A binder for this site on the anaerobic ribonucleoside-triphosphate reductase-activating protein has to settle against a surface made mostly of loops, where greasy side chains, backbone polar groups and positive charges lie close together. Covering the first without stranding the others is the chemical problem. All structures and binding outcomes described here come from computer prediction, not from measurement.

The target sequence: MNYGAIKYCDIANGVGVRTSLFVSGCRVQCPGCFNGEAQDFSYGLPFTRETADEIVESLRPSYVRGLSLLGGDPMEPEHQSELLALCELVIRELPEKDVWCYTGYVYDRDLVPGGRRYVEGVTDALLDCIDVLVDGPFIEAEKDITLRFRGSANQRLIDLAKTRETGQICLWSDGPVFGTHAM

The starting binder, a helical miniprotein of 71 residues: MSEERRELLAEISALVRAMVEEDPALADELQEVADRARAHAGENNGSEEEYDAEILKTLREIRAERERRRQ

This is the structural model for those sequences.
Amino acid sequence: MNYGAIKYCDIANGVGVRTSLFVSGCRVQCPGCFNGEAQDFSYGLPFTRETADEIVESLRPSYVRGLSLLGGDPMEPEHQSELLALCELVIRELPEKDVWCYTGYVYDRDLVPGGRRYVEGVTDALLDCIDVLVDGPFIEAEKDITLRFRGSANQRLIDLAKTRETGQICLWSDGPVFGTHAM
Amino acid sequence: MSEERRELLAEISALVRAMVEEDPALADELQEVADRARAHAGENNGSEEEYDAEILKTLREIRAERERRRQ
């Protein structure tokens, strides 16, 4: 896969200070898409083992909370295997770091068996690496800049661990200071 | 997003990096900066640029106050 950017010390795309990976390629086609270059799967640079190692090194400092996956759409089938490998590396090397993922797809429709972006043997493994999934397309009519970590009111912040354990959508909420501790 | 907003976001990231490299404990406090800026932008007709500008202003004020305390 390709990526358009890696942002270090990002505070805009998840709780705390983060490394954010912006993958290239998206088929969501949401009205009012802000970055047409992000829709192009060939945009940017190739994601390599060196790229993954650089991301892991950027996550090591104690002040970095975790990894955010966004850009185009991380849940496009072309991205899922390489993102799974990255997430597995992060979890193995740095088990205390969390993973956030932003998608324009809908978890309980598009990312379940038979769903439009479900990849047998891959999607469930990738979802098991993700602590918070921000799902749903950006909708201009529902835009609200006061929302934390989402652009429009239709989008959800899903606590994936609780959701997958219970079989019911559990929304993520920030606790007294930080949400659920990673450890 | 506009080129102007991209420049603001890049400046915010660079300042955050400088601050947390200097004092790692600040990472826990920076979430409140974003929350305050979001609340302020909502009260003042809510532009994305106002939100980003408020973050940058607040980060600069925090850093300036910490520099005074070091002297």
């Amino acid at each position: 896969m390709n990526y358009g950017a890696i942002k270090y010390c990002d505070i805009a795309n998840g709780v705390g200070v983060r490394t954010s990976l912006f993958v290239s390629g998206c088929r969501v086609q949401c009205p009012g898409c802000f970055n047409g270059e992000a829709q192009d799967f060939s945009y940017g640079l190739p994601f390599t083992r060196e790229t993954a190692d650089e991301i892991v090194e950027s996550l090591r400092p104690s002040y970095v909370r975790g990894l955010s996956l966004l850009g185009g759409d991380p849940m496009e089938p072309e991205h899922q295997s390489e993102l799974l490998a990255l997430c597995e590396l992060v979890i193995r090397e740095l088990p205390e770091k969390d993973v956030w993922c932003y998608t324009g797809y809908v978890y309980d429709r598009d990312l379940v068996p038979g769903g439009r972006r479900y990849v047998e043997g891959v999607t469930d493994a990738l979802l098991d690496c993700i602590d918070v999934l921000v799902d749903g397309p950006f909708i201009e009519a529902e835009k609200d800049i006061t929302l934390r970590f989402r652009g429009s009111a239709n989008q959800r912040l899903i606590d994936l661990a609780k959701t997958r354990e219970t079989g019911q959508i559990c929304l993520w909420s920030d606790g007294p200071v930080f949400g659920t501790h990673a450890m | 997003m506009s080129e102007e907003r991209r420049e603001l976001l890049a400046e915010i990231s660079a300042l955050v990096r400088a601050m947390v490299e200097e004092d790692p404990a600040l990472a826990d406090e920076l979430q409140e900066v974003a929350d305050r800026a979001r609340a302020h932008a909502g009260e003042n007709n809510g532009s994305e640029e106002e939100y980003d500008a408020e973050i940058l202003k607040t980060l600069r004020e925090i850093r300036a106050e910490r520099e005074r305390r070091r002297q």

Each step mutates the running best, which at first is this starting design.

The first mutation, D28Y in the binder's second helix, is predicted to be neutral. Asp28 rests against the target's Phe178, and although an aromatic ring might seem a natural partner there, the tyrosine finds no lasting contact. Elsewhere, the backbone of binder Met1 gains a hydrogen bond to target Asn35. Asp28 stays.

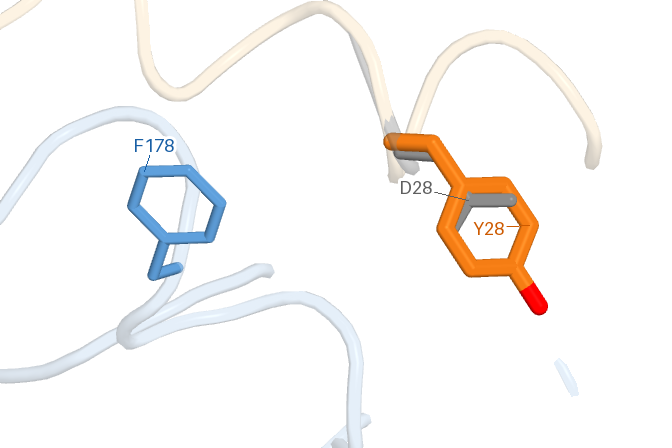
D28Y beside target Phe178, with the old side chain in gray, the new one in orange and target residues in blue. Only one of the repeated predictions is pictured each time, with dashes for its possible hydrogen bonds; some don't hold up in repeat predictions, and the text doesn't count them.

With R38K, also in the second helix, computed binding holds about level. Arg38 lies along target Thr146, Leu147 and Arg148 and hydrogen-bonds to the Leu147 backbone, at the price of sitting near the like charge of Arg148. Lysine gives up the packing but bonds to the backbone of both Leu147 and Arg150. Either long, positive donor seems to serve, and arginine is retained.

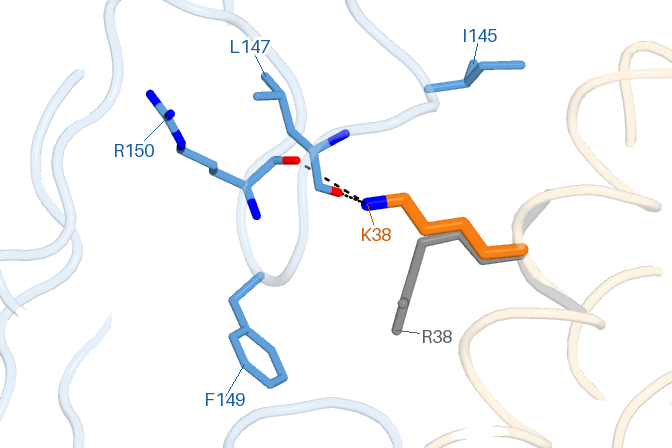
R38K with target Ile145, Leu147, Phe149 and Arg150, the old binder overlaid on the new pose.

R6V, in the first helix, comes out even in the prediction. Neither arginine nor valine keeps steady contact with the target, so the swap has little to act on and is set aside.

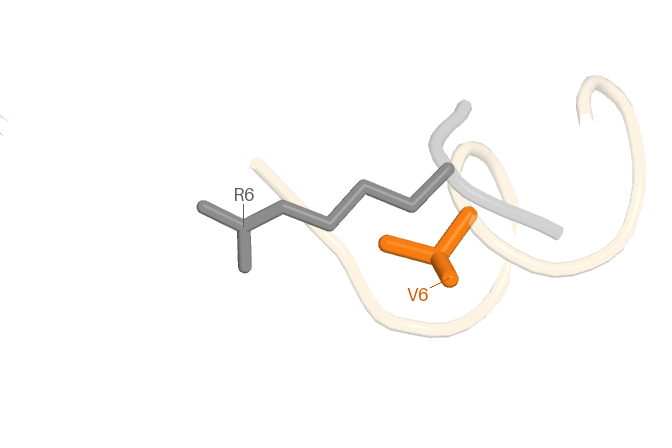
R6V, the old binder overlaid on the new pose, with no target residue near enough to draw.

Next, Q31E in the second helix is predicted to be neutral. Gln31 hydrogen-bonds to the backbone of target Gly16 and leans on Phe149. Glutamate keeps a bond to Gly16, nestles against it and adds a salt bridge to Arg65, but leaves Phe149. The gains and losses may simply cancel. Glutamine remains.

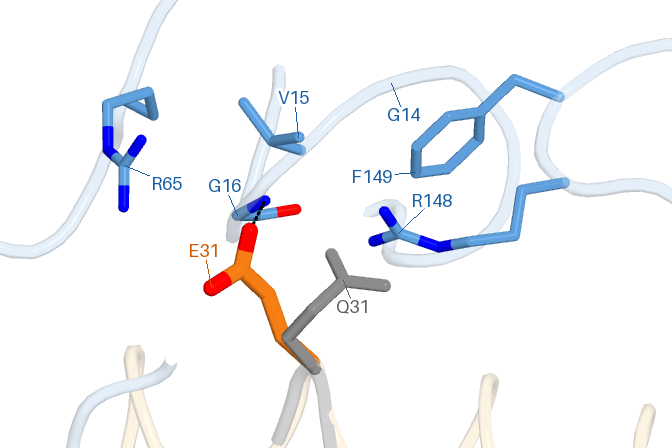
Q31E among target Gly14, Val15, Gly16, Arg65, Arg148 and Phe149.

R6H leaves computed binding about where it was. Histidine, like arginine and valine, makes no persistent target contact from this position, and it is not adopted.

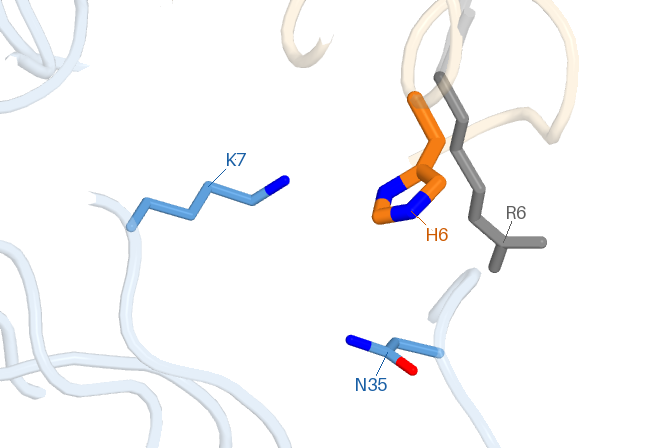
R6H with target Lys7 and Asn35.

R38D is predicted to destabilize the complex severely. The model no longer places the binder with confidence, so there are no new contacts to trust. Aspartate might look attractive near the target's Arg148, but it is short and cannot donate hydrogen bonds to backbone carbonyls as arginine and lysine can. That ability plausibly matters more than relieving the repulsion. The mutation is dropped.

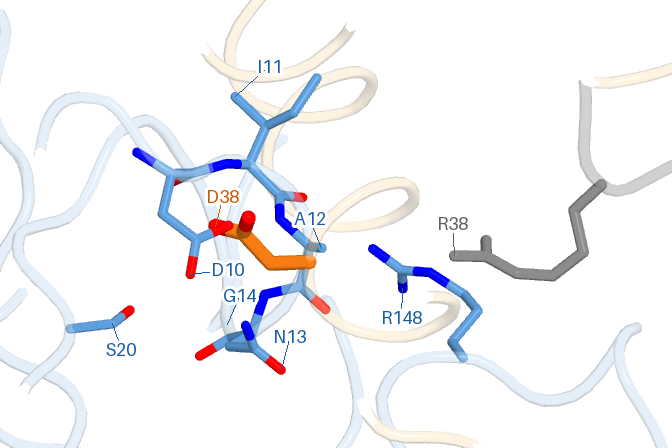
R38D overlaid on the earlier pose, with target Asp10, Ile11, Ala12, Asn13, Gly14, Ser20 and Arg148.

S13A, in the first helix, comes out ahead in the prediction. Ser13 only grazes target Tyr8 and Cys9, whereas alanine sits against Tyr8. Binder Arg38 also gains a hydrogen bond to the backbone of target Ala12, and binder Asp52 forms a salt bridge with target Lys7. A small, nonpolar, helix-favoring residue probably lets this face seat more closely. This becomes the running best.

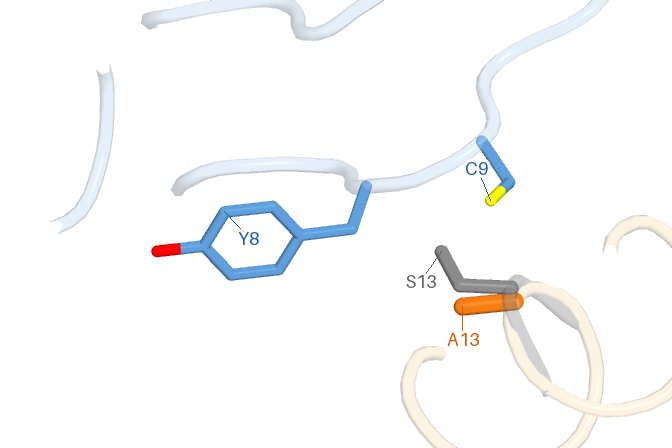
S13A next to target Tyr8 and Cys9, the old binder overlaid on the new pose.

With G42L, near the end of the second helix, computed binding goes up sharply. Glycine merely brushes target Lys143. Leucine reaches Ile145 and Gly151, and its backbone hydrogen-bonds to Lys143, while binder Gln31 draws up against target Val15 and Gly16. The likely explanation is that leucine covers nonpolar surface that glycine left bare, and it may steady the helix too. G42L is carried forward alongside S13A.

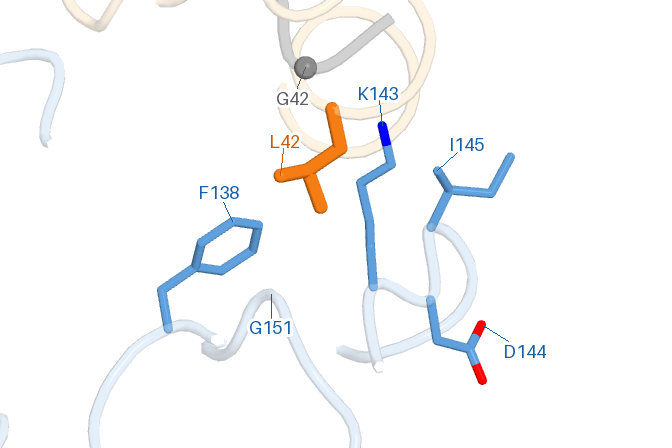
G42L with target Phe138, Lys143, Asp144, Ile145 and Gly151.

E21D, in the first helix, is predicted to be deleterious. Glu21 lies against the target's Tyr63, which aspartate, one methylene shorter, can hardly reach. Binder Gln31 also loses its packing with target Gly16. Since the charge is unchanged, length appears to be what counts, and Glu21 stays.

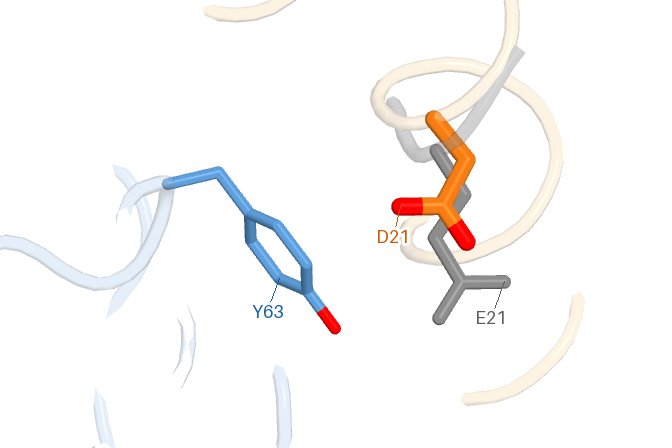
E21D beside target Tyr63.

L30V, in the second helix, falls behind in the prediction. Valine keeps leucine's contact with target Ile11 and adds Gly16, and binder Val33 and Ile55 now touch Ile11 as well. However, binder Glu21 leaves Tyr63, and Gln31 loses both its hydrogen bond to the Ile11 backbone and its contact with Val15. The shorter, branched side chain seems to shift the fit at its neighbors' expense, so leucine is kept.

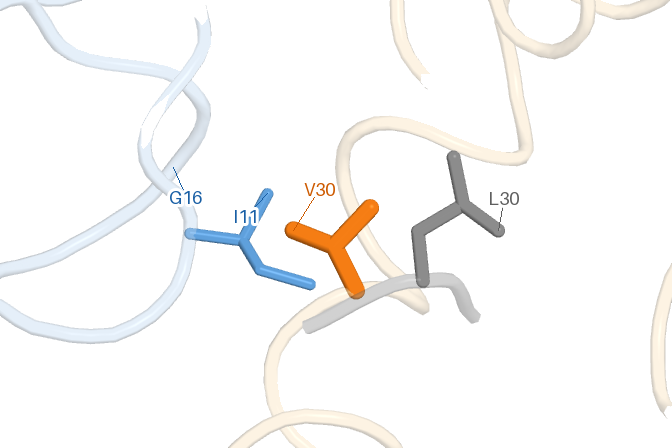
L30V with target Ile11 and Gly16.

L9Y, in the first helix, is predicted to be neutral. Leucine and tyrosine both lie alongside target Lys7. Binder Leu42 picks up packing with target Lys143, binder Leu59 reaches Ile11, and binder Arg5 no longer sits near the like charge of Lys7. These adjustments bring no clear predicted gain, and the running best is unchanged.

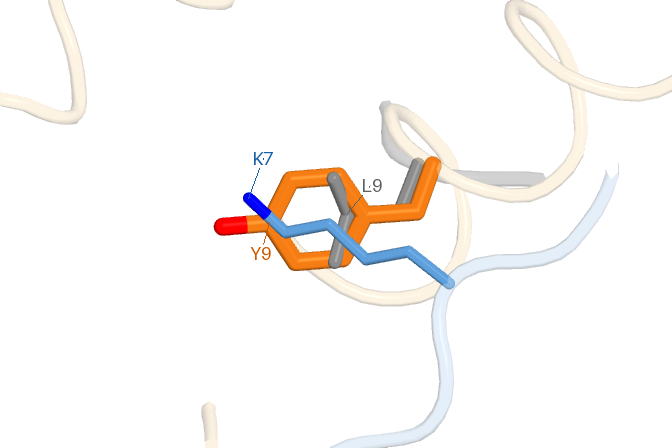
L9Y next to target Lys7.

A34V sends computed binding down steeply. Alanine, in the second helix, sits against target Ile11 and Ala12, and valine touches the same residues, while binder Leu42 loses target Gly151. The contacts alone hardly explain so large a drop. Perhaps the added bulk wedges the helix away from the loop, and valine is also a poorer helix former. Alanine stays.

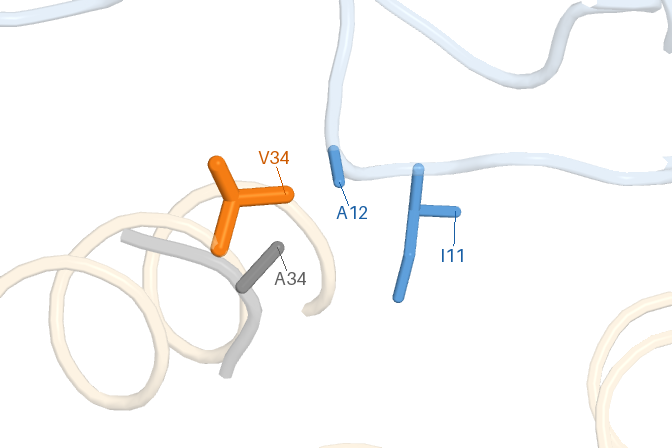
A34V against target Ile11 and Ala12.

One position along, D35K is predicted to destabilize the complex. Asp35 lies against target Arg148 and forms a salt bridge with it. Lysine keeps the touch but loses the bridge, and binder Leu42 again slips from Gly151. Replacing an opposite charge with a like one is the probable cost, and the mutation is discarded.

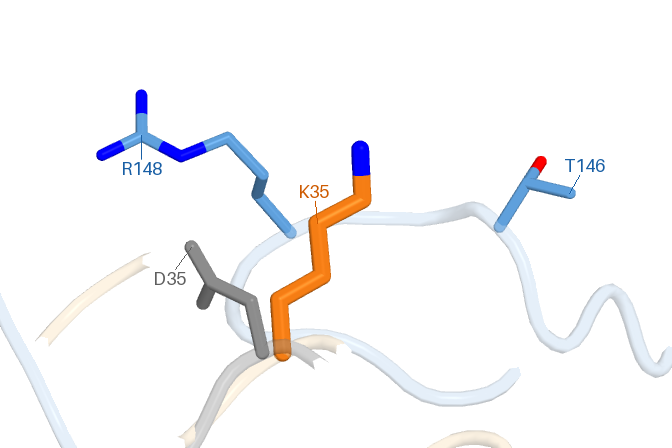
D35K with target Thr146 and Arg148.

G46L, in the loop after the second helix, is predicted to be beneficial. Neither glycine nor leucine holds a steady contact with the target, so the interface does not explain the gain. An effect on the binder's own loop is possible but unproven. The mutation joins the running best.

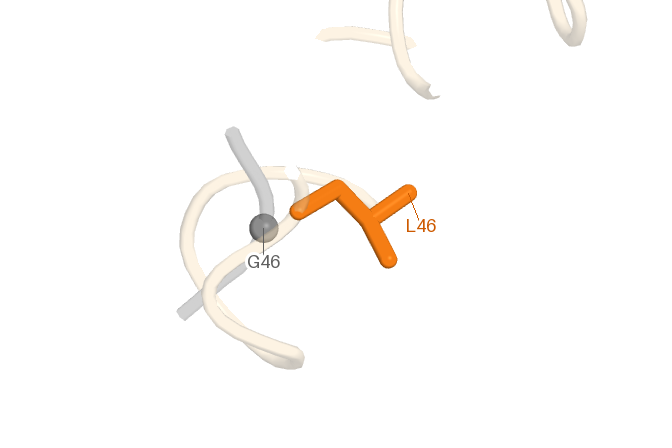
G46L, with no target residue close enough to be shown.

V16R, in the first helix, comes out far behind in the prediction. Valine fits against target Cys9, Ile11 and Val17. Arginine still touches Cys9 and Ile11, and even adds a hydrogen bond to the Cys9 backbone and a salt bridge to Asp10. But Val17 is lost, binder Gln31 gives up target Val15 and its bond to the Gly14 backbone, and binder Ala34 parts from Ala12. A long, charged side chain in this nonpolar patch apparently disrupts more than its new bonds repay. Valine is retained.

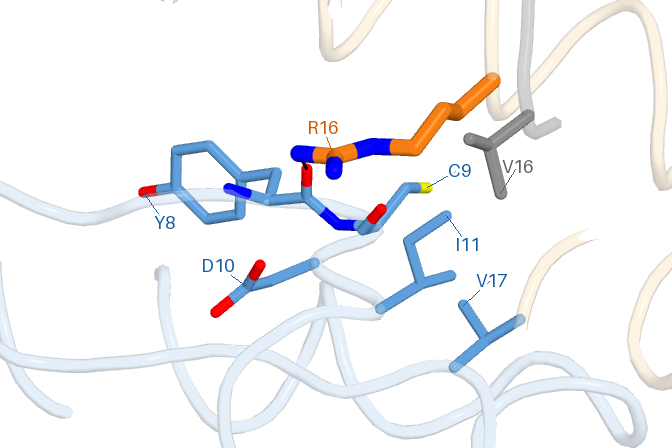
V16R among target Tyr8, Cys9, Asp10, Ile11 and Val17.

The best design overall carries S13A, G42L and G46L. It comes out far ahead of the start in the prediction, with a confidently modelled interface.

Its sequence: MSEERRELLAEIAALVRAMVEEDPALADELQEVADRARAHALENNLSEEEYDAEILKTLREIRAERERRRQ

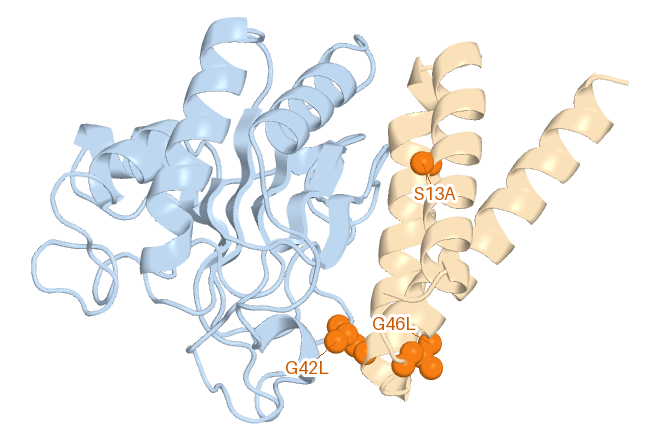
The whole final complex, with the target in pale blue, the binder in pale orange and the side chains that differ from the start as orange spheres.

The predictions favor a close, largely nonpolar fit around the target's loop from Tyr8 to Val17. On the binder, that means small side chains at Ala13 and Ala34, a compact hydrophobe at Val16 and the full length of Leu30. Gln31 hydrogen-bonds to the same loop's backbone, and glutamate is tolerated there. Leu42 covers a second patch, formed in the final model by target Phe138 and Ile145.

Around this core, the predictions favor the reach of binder Glu21 toward target Tyr63 and a negative charge at binder position 35 opposite Arg148. They also prefer arginine or lysine at position 38, although Arg38 is not among the final model's contacts, and leucine at 46, for reasons that remain unclear. Positions 6, 9 and 28 are indifferent to the swaps tried. The changes to avoid are extra bulk at 34, a long charged residue at 16, shorter side chains at 21 or 30, and reversed charges at 35 or 38.